# Reshaping a nanobody against a YozE family protein

The surface this nanobody covers is made of helices and their adjoining loops, where aspartates and lysines surround a hydrophobic patch. The target is a YozE family protein from Gammaproteobacteria, possibly a single domain of it.

Target sequence: MNQRKHEPSNFYVWLLKQTDQKSPIGDLAKDVKIDTFFPRAGSSIEPFKKYLMQKSVDSLVIQALEDAWLKYSESNTSEITGLTRP

Starting nanobody: QVQLQESGGGLVQAGGSLRLSCATSTHIFNTHNMAWFRQAPGKEREFVAVLSRSGGSADYANSVKNRFTISRDNAKNTVYLQMNSLKPEDTAVYYCAAIRRFFLTSDEEGVDNWGQGTQVTVSS

Modelled complex:
């Protein structure tokens, strides 16, 4: 597989590590952990957002997802923003 | 300090009605889905009803659907369980629960606060 060492599919893995946070992100993570249909892969927020919009009408869930994606993206910024390594 | 305070339990004849209350802090009330569970003697605790933290969605166990209604009063930080058409099978200790999840689930995962319970006894 030719993917970089910081592949985007790690959002799912990153999110599951947040389950013990007492925050909207942690609350979302707990739901994702037990939802066998939640998308496991994606290079952007869109497949995750689309899934949640079909499942829930509560705007607080979408905000939690957006906040989670931002934090995930910030944690990978130095690895994403121009570091291509052999 | 007391996190969840149930009240309103008691003895009622079959076919009667009862309203349970669960008061909590502003913080819990705004950060948790609020739920009721019940436990009859010799049985495992079971889900009764849950209300989303926004108050826009509720879910119920099939055994209580159309007889019980969960609601909230935001000014009092209180969730209610209105129980109508009560049956002897509804006899149990009823527990208020605060759940840190967004999705309305019927399991106890995500419960981080339990009330002490209030007894409901339905006589035939």
């Amino acid at each position: 597989m030719n993917q970089r060492k910081h592949e985007p599919s790690n959002f799912y893995v990153w999110l599951l590590k947040q389950t013990d946070q007492k925050s909207p992100i942690g609350d979302l993570a707990k739901d994702v952990k037990i939802d066998t249909f939640f998308p496991r892969a994606g290079s952007s927020i869109e497949p995750f957002k689309k899934y949640l919009m079909q499942k829930s009408v509560d705007s607080l869930v979408i905000q939690a997802l957006e906040d989670a994606w931002l934090k995930y993206s910030e944690s990978n910024t130095s690895e994403i923003t121009g570091l291509t390594r052999p | 300090q007391v996190q969840l305070q149930e009240s309103g339990g008691g003895l009622v004849q079959a076919g009667g009605s009862l309203r349970l209350s669960c008061a909590t802090s502003t913080h819990i009330f705004n950060t948790h889905n609020m739920a009721w569970f019940r436990q009859a003697p010799g049985k495992e605790r079971e889900f009764v009803a849950v209300l989303s933290r926004s108050g826009g969605s509720a879910d119920y166990a099939n055994s209580v659907k159309n007889r019980f209604t969960i609601s909230r009063d935001n000014a009092k930080n209180t969730v209610y369980l209105q129980m109508n058409s009560l049956k002897p099978e509804d006899t149990a200790v009823y527990y208020c629960a605060a759940i840190r999840r967004f999705f309305l689930t019927s399991d106890e995962e995500g419960v981080d606060n339990w009330g002490q319970g209030t007894q409901v006894t339905v006589s035939s």

Numbering runs sequentially along each chain rather than following an antibody scheme. All structures and outcomes here come from computation, not experiment.

At the start, the binder's CDR3 supplies most of the interface. Its F102 lies against the target's P24, L28, L60, V61 and A64, flanked by R100, R101 and F103, while R53 reaches in from CDR2. Each variant is built on the best design so far, the incumbent, and compared with it.

## 1. S54→F and R101→K

The binder's S54→F and R101→K are a predicted regression from the incumbent. S54 only grazes the target's D58, whereas R101 forms a salt bridge with D31 and a hydrogen bond to the K30 backbone. Lysine may struggle to do both, but the variant cannot be placed reliably, and either change could be responsible.

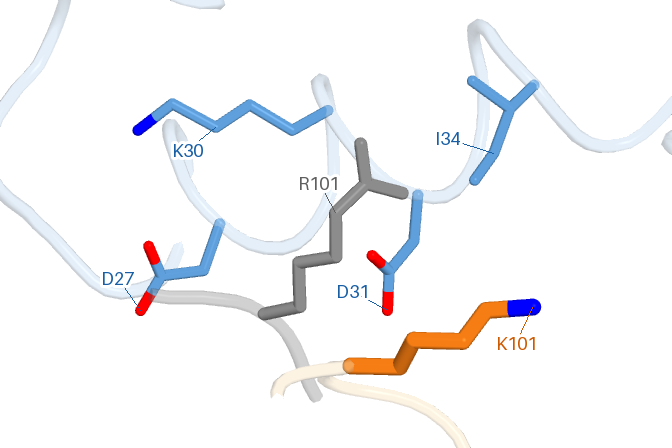
R101→K beside the target's D27, K30, D31 and I34, with the old side chain gray, the new one orange and target residues blue. The close-ups each come from a single predicted structure, whose polar contacts are dashed; the text goes by what most predictions agree on, which may be fewer bonds.

## 2. F103→R and E109→W

With F103→R and E109→W, the complex is likely looser than the incumbent's. The binder's F103 rests against the target's D31, L52 and K55, while E109 hardly reaches I34. The new binding mode is uncertain, though arginine plausibly suits the leucine and lysine less than a neutral ring does.

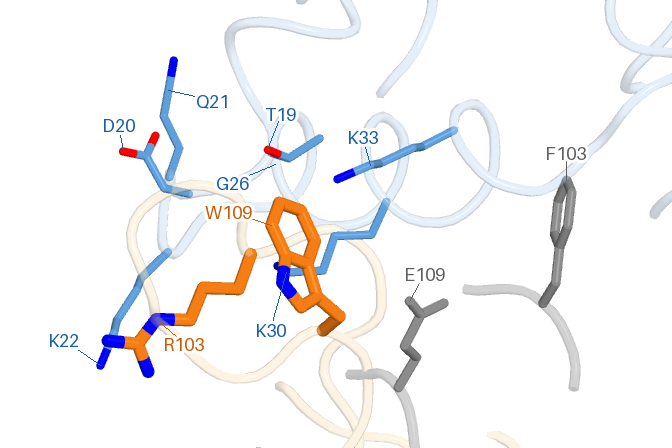
F103→R and E109→W laid onto the earlier pose, near target residues including K22, K30 and K33.

## 3. R53→S

R53→S weakens predicted affinity. The binder's arginine pairs with the target's D27 and leans on L60. Serine has neither the charge nor the reach, a likely cost when nothing compensates, and no dependable pose emerges.

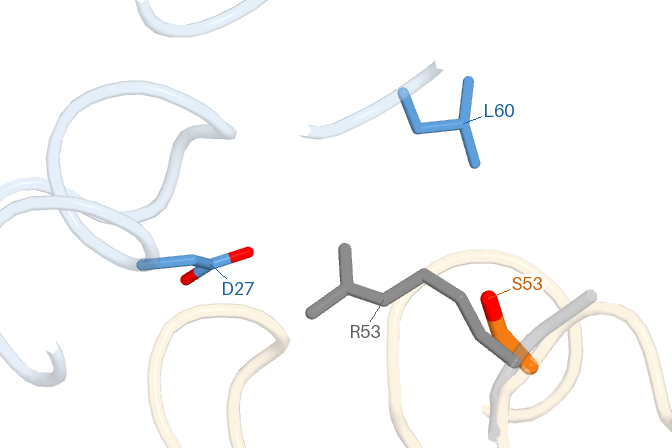
R53→S laid onto the earlier pose, with the target's D27 and L60.

## 4. F103→S

F103→S is a step back in predicted binding. The variant's placement is unclear, but this lone change suggests that the binder's ring matters: serine could cover little of the target's L52 or the hydrocarbon stem of K55.

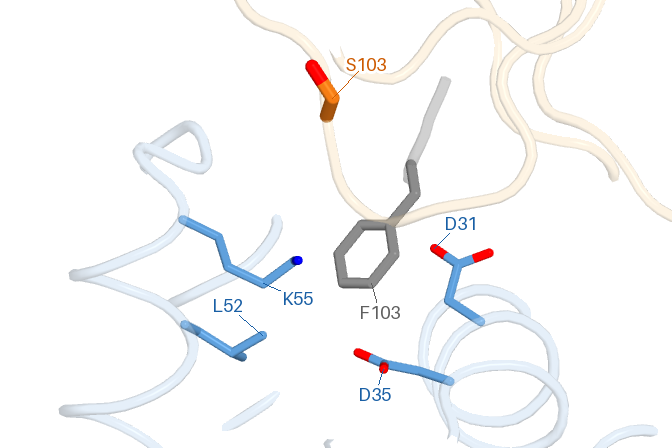
F103→S with the target's D31, D35, L52 and K55.

## 5. T31→S, R53→N and R101→K

The binder bearing T31→S, R53→N and R101→K likely forms a looser complex. Its T31 is marginal to the target's D27, but the two replaced arginines make salt bridges with D27 and D31. Disturbing both may be costly, although without a trustworthy pose the effects cannot be separated.

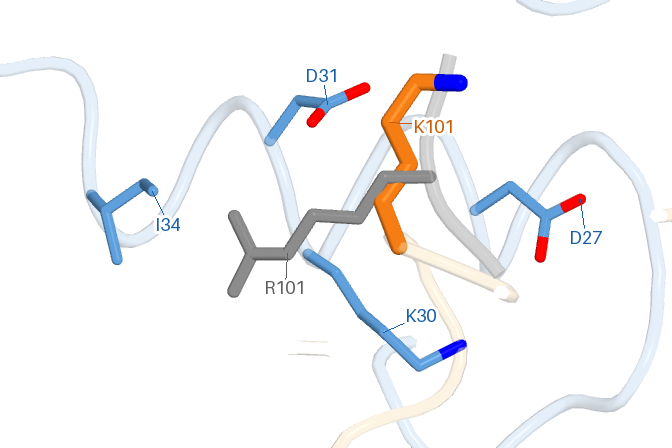
R101→K laid onto the earlier pose, with the target's D27, K30, D31 and I34.

## 6. T31→N, F103→H and D107→F

Together, T31→N, F103→H and D107→F lower predicted affinity. The binder's T31 and D107 make little or no contact, so suspicion falls on histidine, a smaller, more polar ring beside the target's L52. The pose is again unresolved, and the starting design remains the incumbent.

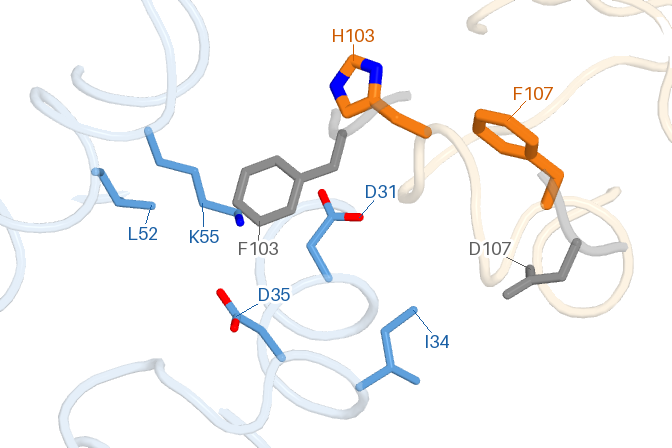
F103→H and D107→F laid onto the earlier pose, with the target's D31, I34, D35, L52 and K55.

## 7. R53→Y and F103→Y

R53→Y with F103→Y is a predicted improvement on the incumbent. The binder's Y103 keeps the old ring's contacts, extends to the target's L28, V32 and V61, and hydrogen bonds to D35, presumably through its added hydroxyl.

The pose shifts, and the binder's S52 gains a hydrogen bond to the target's D58. Y53 makes no lasting contact, and both it and R100 give up their salt bridges with D27. Y103 is therefore the likelier source of the gain, though it is not tested alone. Both changes carry forward.

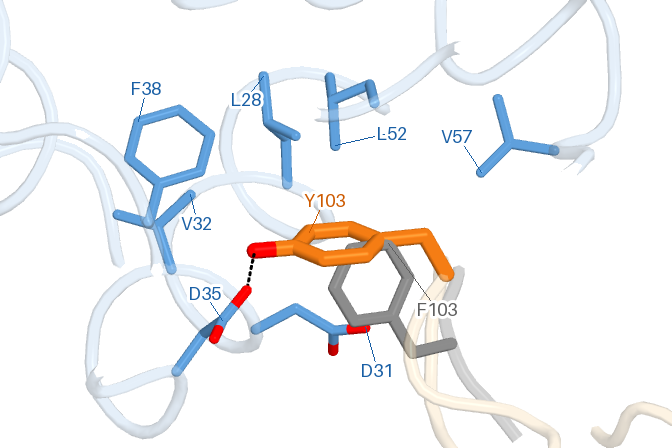
F103→Y among the target's L28, D31, V32, D35, F38, L52 and V57.

## 8. T105→I

With T105→I, the complex is likely tighter. The binder's threonine has no stable partner, whereas isoleucine meets the target's D58 and L60, plausibly covering more hydrophobic surface. The pose also moves, costing the binder's S52 and S54 their hydrogen bonds to D58, so the effect may not be purely local. I105 joins the incumbent.

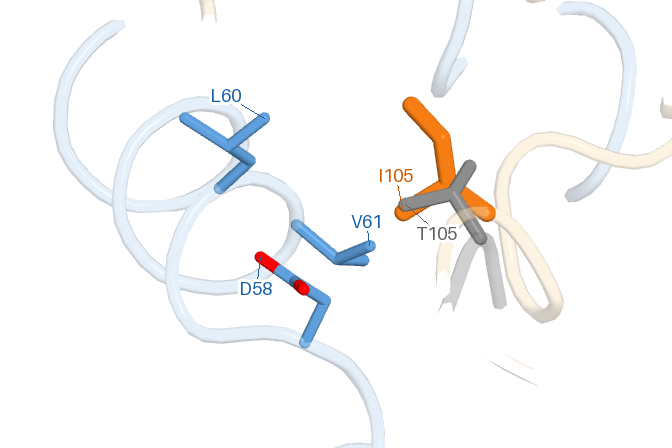
T105→I, with the old binder laid onto the new pose, beside the target's D58, L60 and V61.

## 9. Y53→R, S57→K and G110→Y

Y53→R, S57→K and G110→Y improve predicted affinity. The binder's restored R53 recovers its salt bridge with the target's D27 and its contact with L60. Y110 settles against I34, where glycine offers no side chain. K57 loses serine's contact with L60 and only brushes S56.

As the pose shifts, the binder's D59 also leaves the like-charged target D58. Several of these effects could help, and all three changes are kept.

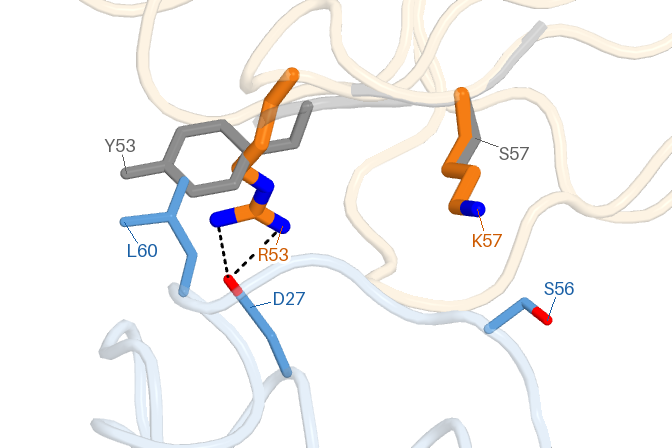
Y53→R and S57→K, with the old binder laid onto the new pose, near the target's D27, S56 and L60.

## 10. S52→G and I99→L

S52→G with I99→L is a predicted advance. Their own contacts do not explain it: binder position 52 still just skims the target's D58, and position 99 stays off the interface. Nearby, however, the binder's R53 gains contact with D58, S54 hydrogen bonds to S59, and the R100 backbone bonds to K30. The loops may simply settle better. This variant becomes the incumbent.

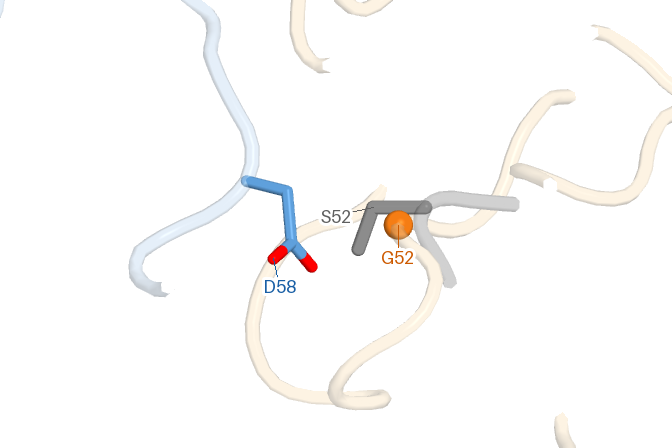
S52→G next to the target's D58.

## 11. G52→R and R100→G

The complex carrying G52→R and R100→G is likely much looser. The binder's R52 gains a salt bridge with the target's D58, but G100 loses arginine's salt bridge with D27 and the backbone bond to K30. The pose shifts, and R53 lets go of D58 and L60. A new charge pair apparently cannot repay that disruption, and the incumbent stays.

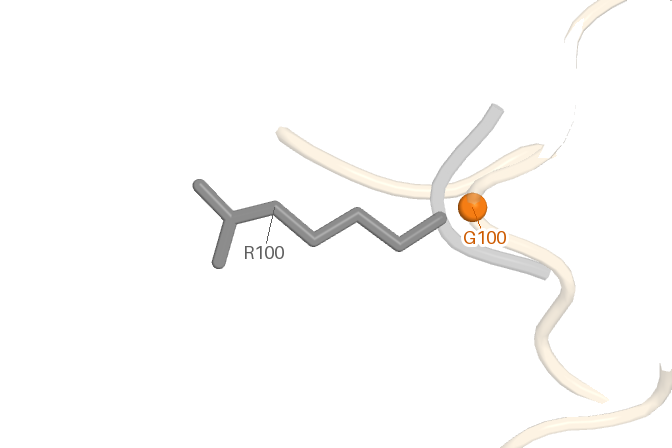
R100→G, with the old binder laid onto the new pose and no target residue close enough to draw.

## 12. F102→V and Y110→V

F102→V and Y110→V sharply weaken predicted affinity. The binder's F102 spans the target's hydrophobic patch, and Y110 covers I34. Valine is hydrophobic but probably too short to replace these rings. F102 has more to lose, though the variant's pose is indeterminate and neither change is isolated.

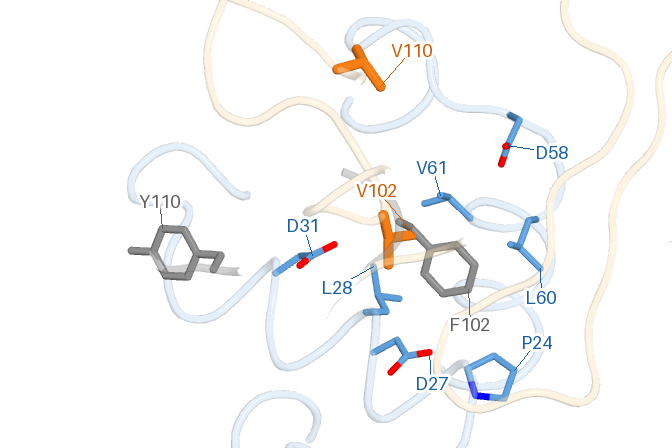
F102→V and Y110→V, with target residues including P24, L28, L60 and V61.

## 13. R53→H

R53→H is a large predicted regression, with no credible placement. The binder's R53 now links the target's D27, D58 and L60, and a shorter, mostly neutral histidine is unlikely to do the same. Tyrosine was tolerated here earlier, but alongside another change and in a different pose.

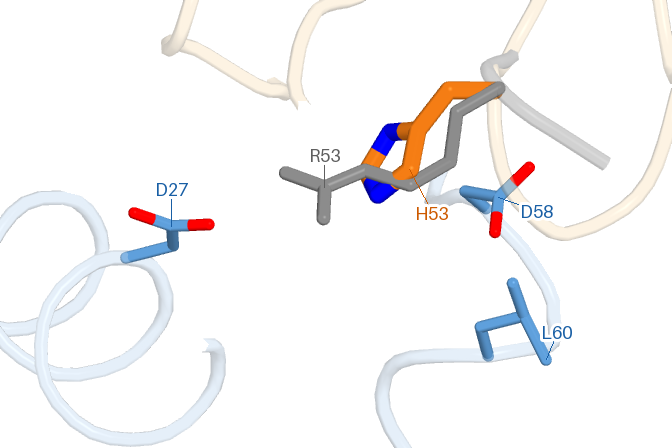
R53→H laid onto the earlier pose, with the target's D27, D58 and L60.

## 14. Y103→A

With Y103→A, the complex is likely far looser. Alanine removes the binder's ring from the target's L52, K55 and V57, along with the hydroxyl available to D35. No pose is well supported, but the outcome echoes serine's and suggests this site needs filling.

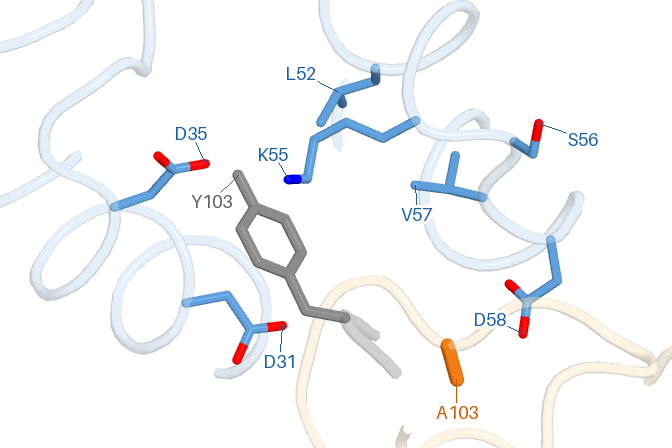
Y103→A with target residues including D31, D35, L52, K55 and V57.

## 15. Y103→W

Y103→W reduces predicted affinity. The binder's tryptophan keeps the hydrogen bonds to the target's D31 and D35 and also touches L28, V32 and F38. Elsewhere, the binder's R100 loses its backbone bond to K30. The bulkier ring may nudge the loop out of place, so broader contact need not mean a better fit. Tyrosine stays.

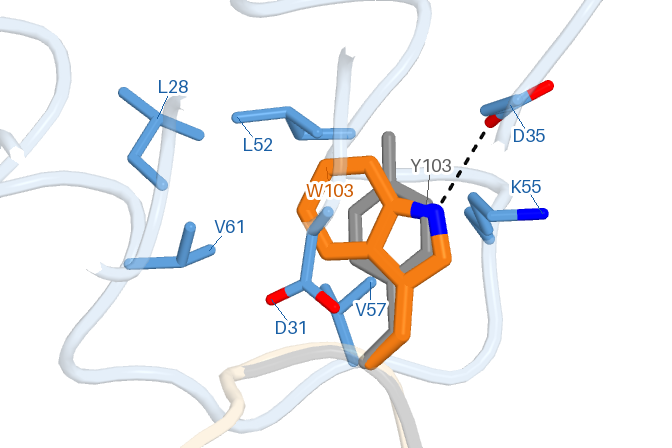
Y103→W among target residues including L28, D31, D35, L52 and K55.

## 16. R53→D and D59→S

R53→D with D59→S is a major predicted setback. The binder's D53 sets a negative charge near the target's D27, where arginine formed a salt bridge. In a different pose, D53 pairs with the target's K30, and the binder's S59, formerly an aspartate grazing S56, hydrogen bonds to D58. These gains seem insufficient to offset the charge reversal, and neither change is kept.

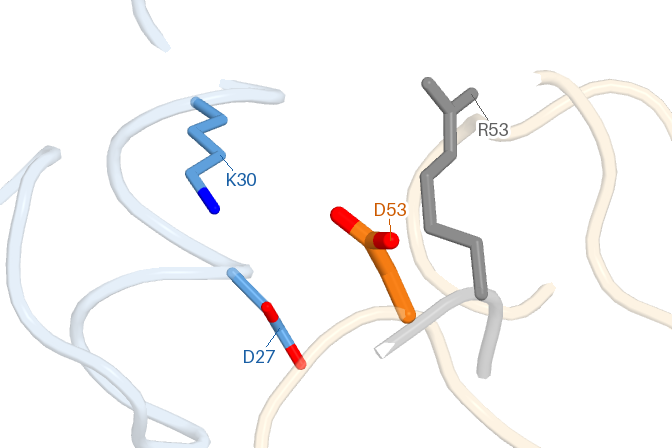
R53→D, with the old binder laid onto the new pose, beside the target's D27 and K30.

## What this target asks of a binder

The best design is variant 10, which carries S52→G, S57→K, I99→L, F103→Y, T105→I and G110→Y. Its predicted binding is far better than the starting design's, and its interface is modelled with confidence.

Final nanobody: QVQLQESGGGLVQAGGSLRLSCATSTHIFNTHNMAWFRQAPGKEREFVAVLGRSGGKADYANSVKNRFTISRDNAKNTVYLQMNSLKPEDTAVYYCAALRRFYLISDEEYVDNWGQGTQVTVSS

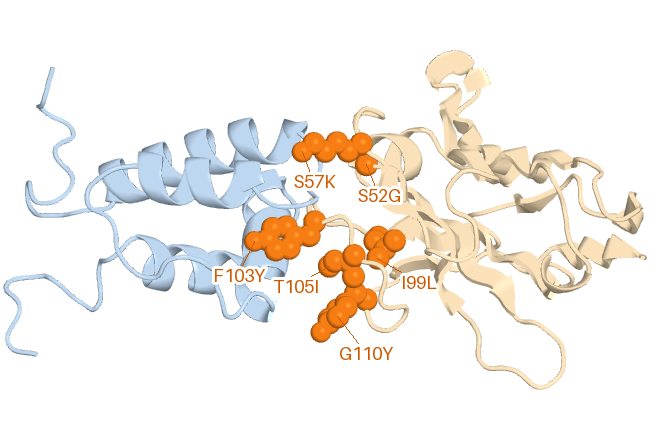
The final complex, with the target pale blue, the binder pale orange and side chains that differ from the start as orange spheres.

The predictions favor an aromatic core in the binder's CDR3: phenylalanine at 102 on the hydrophobic patch, and tyrosine at 103 against the target's L52 and K55, hydrogen bonded to D35. Around it, they favor arginines at binder positions 53 and 100 facing the target's D27, and at 101 facing D31. The evidence for 100, 101 and 102 comes only from combined changes.

At the rim, the binder's S54 hydrogen bonds to the target's D58 and S59, L104 lies along S56 and V57, and Y110 covers I34. Isoleucine at 105 helps when introduced, although it is not among the final design's main contacts.

The predictions argue against shrinking the central rings, enlarging 103 to tryptophan, putting a short or acidic side chain at 53, or trading established contacts for a new salt bridge.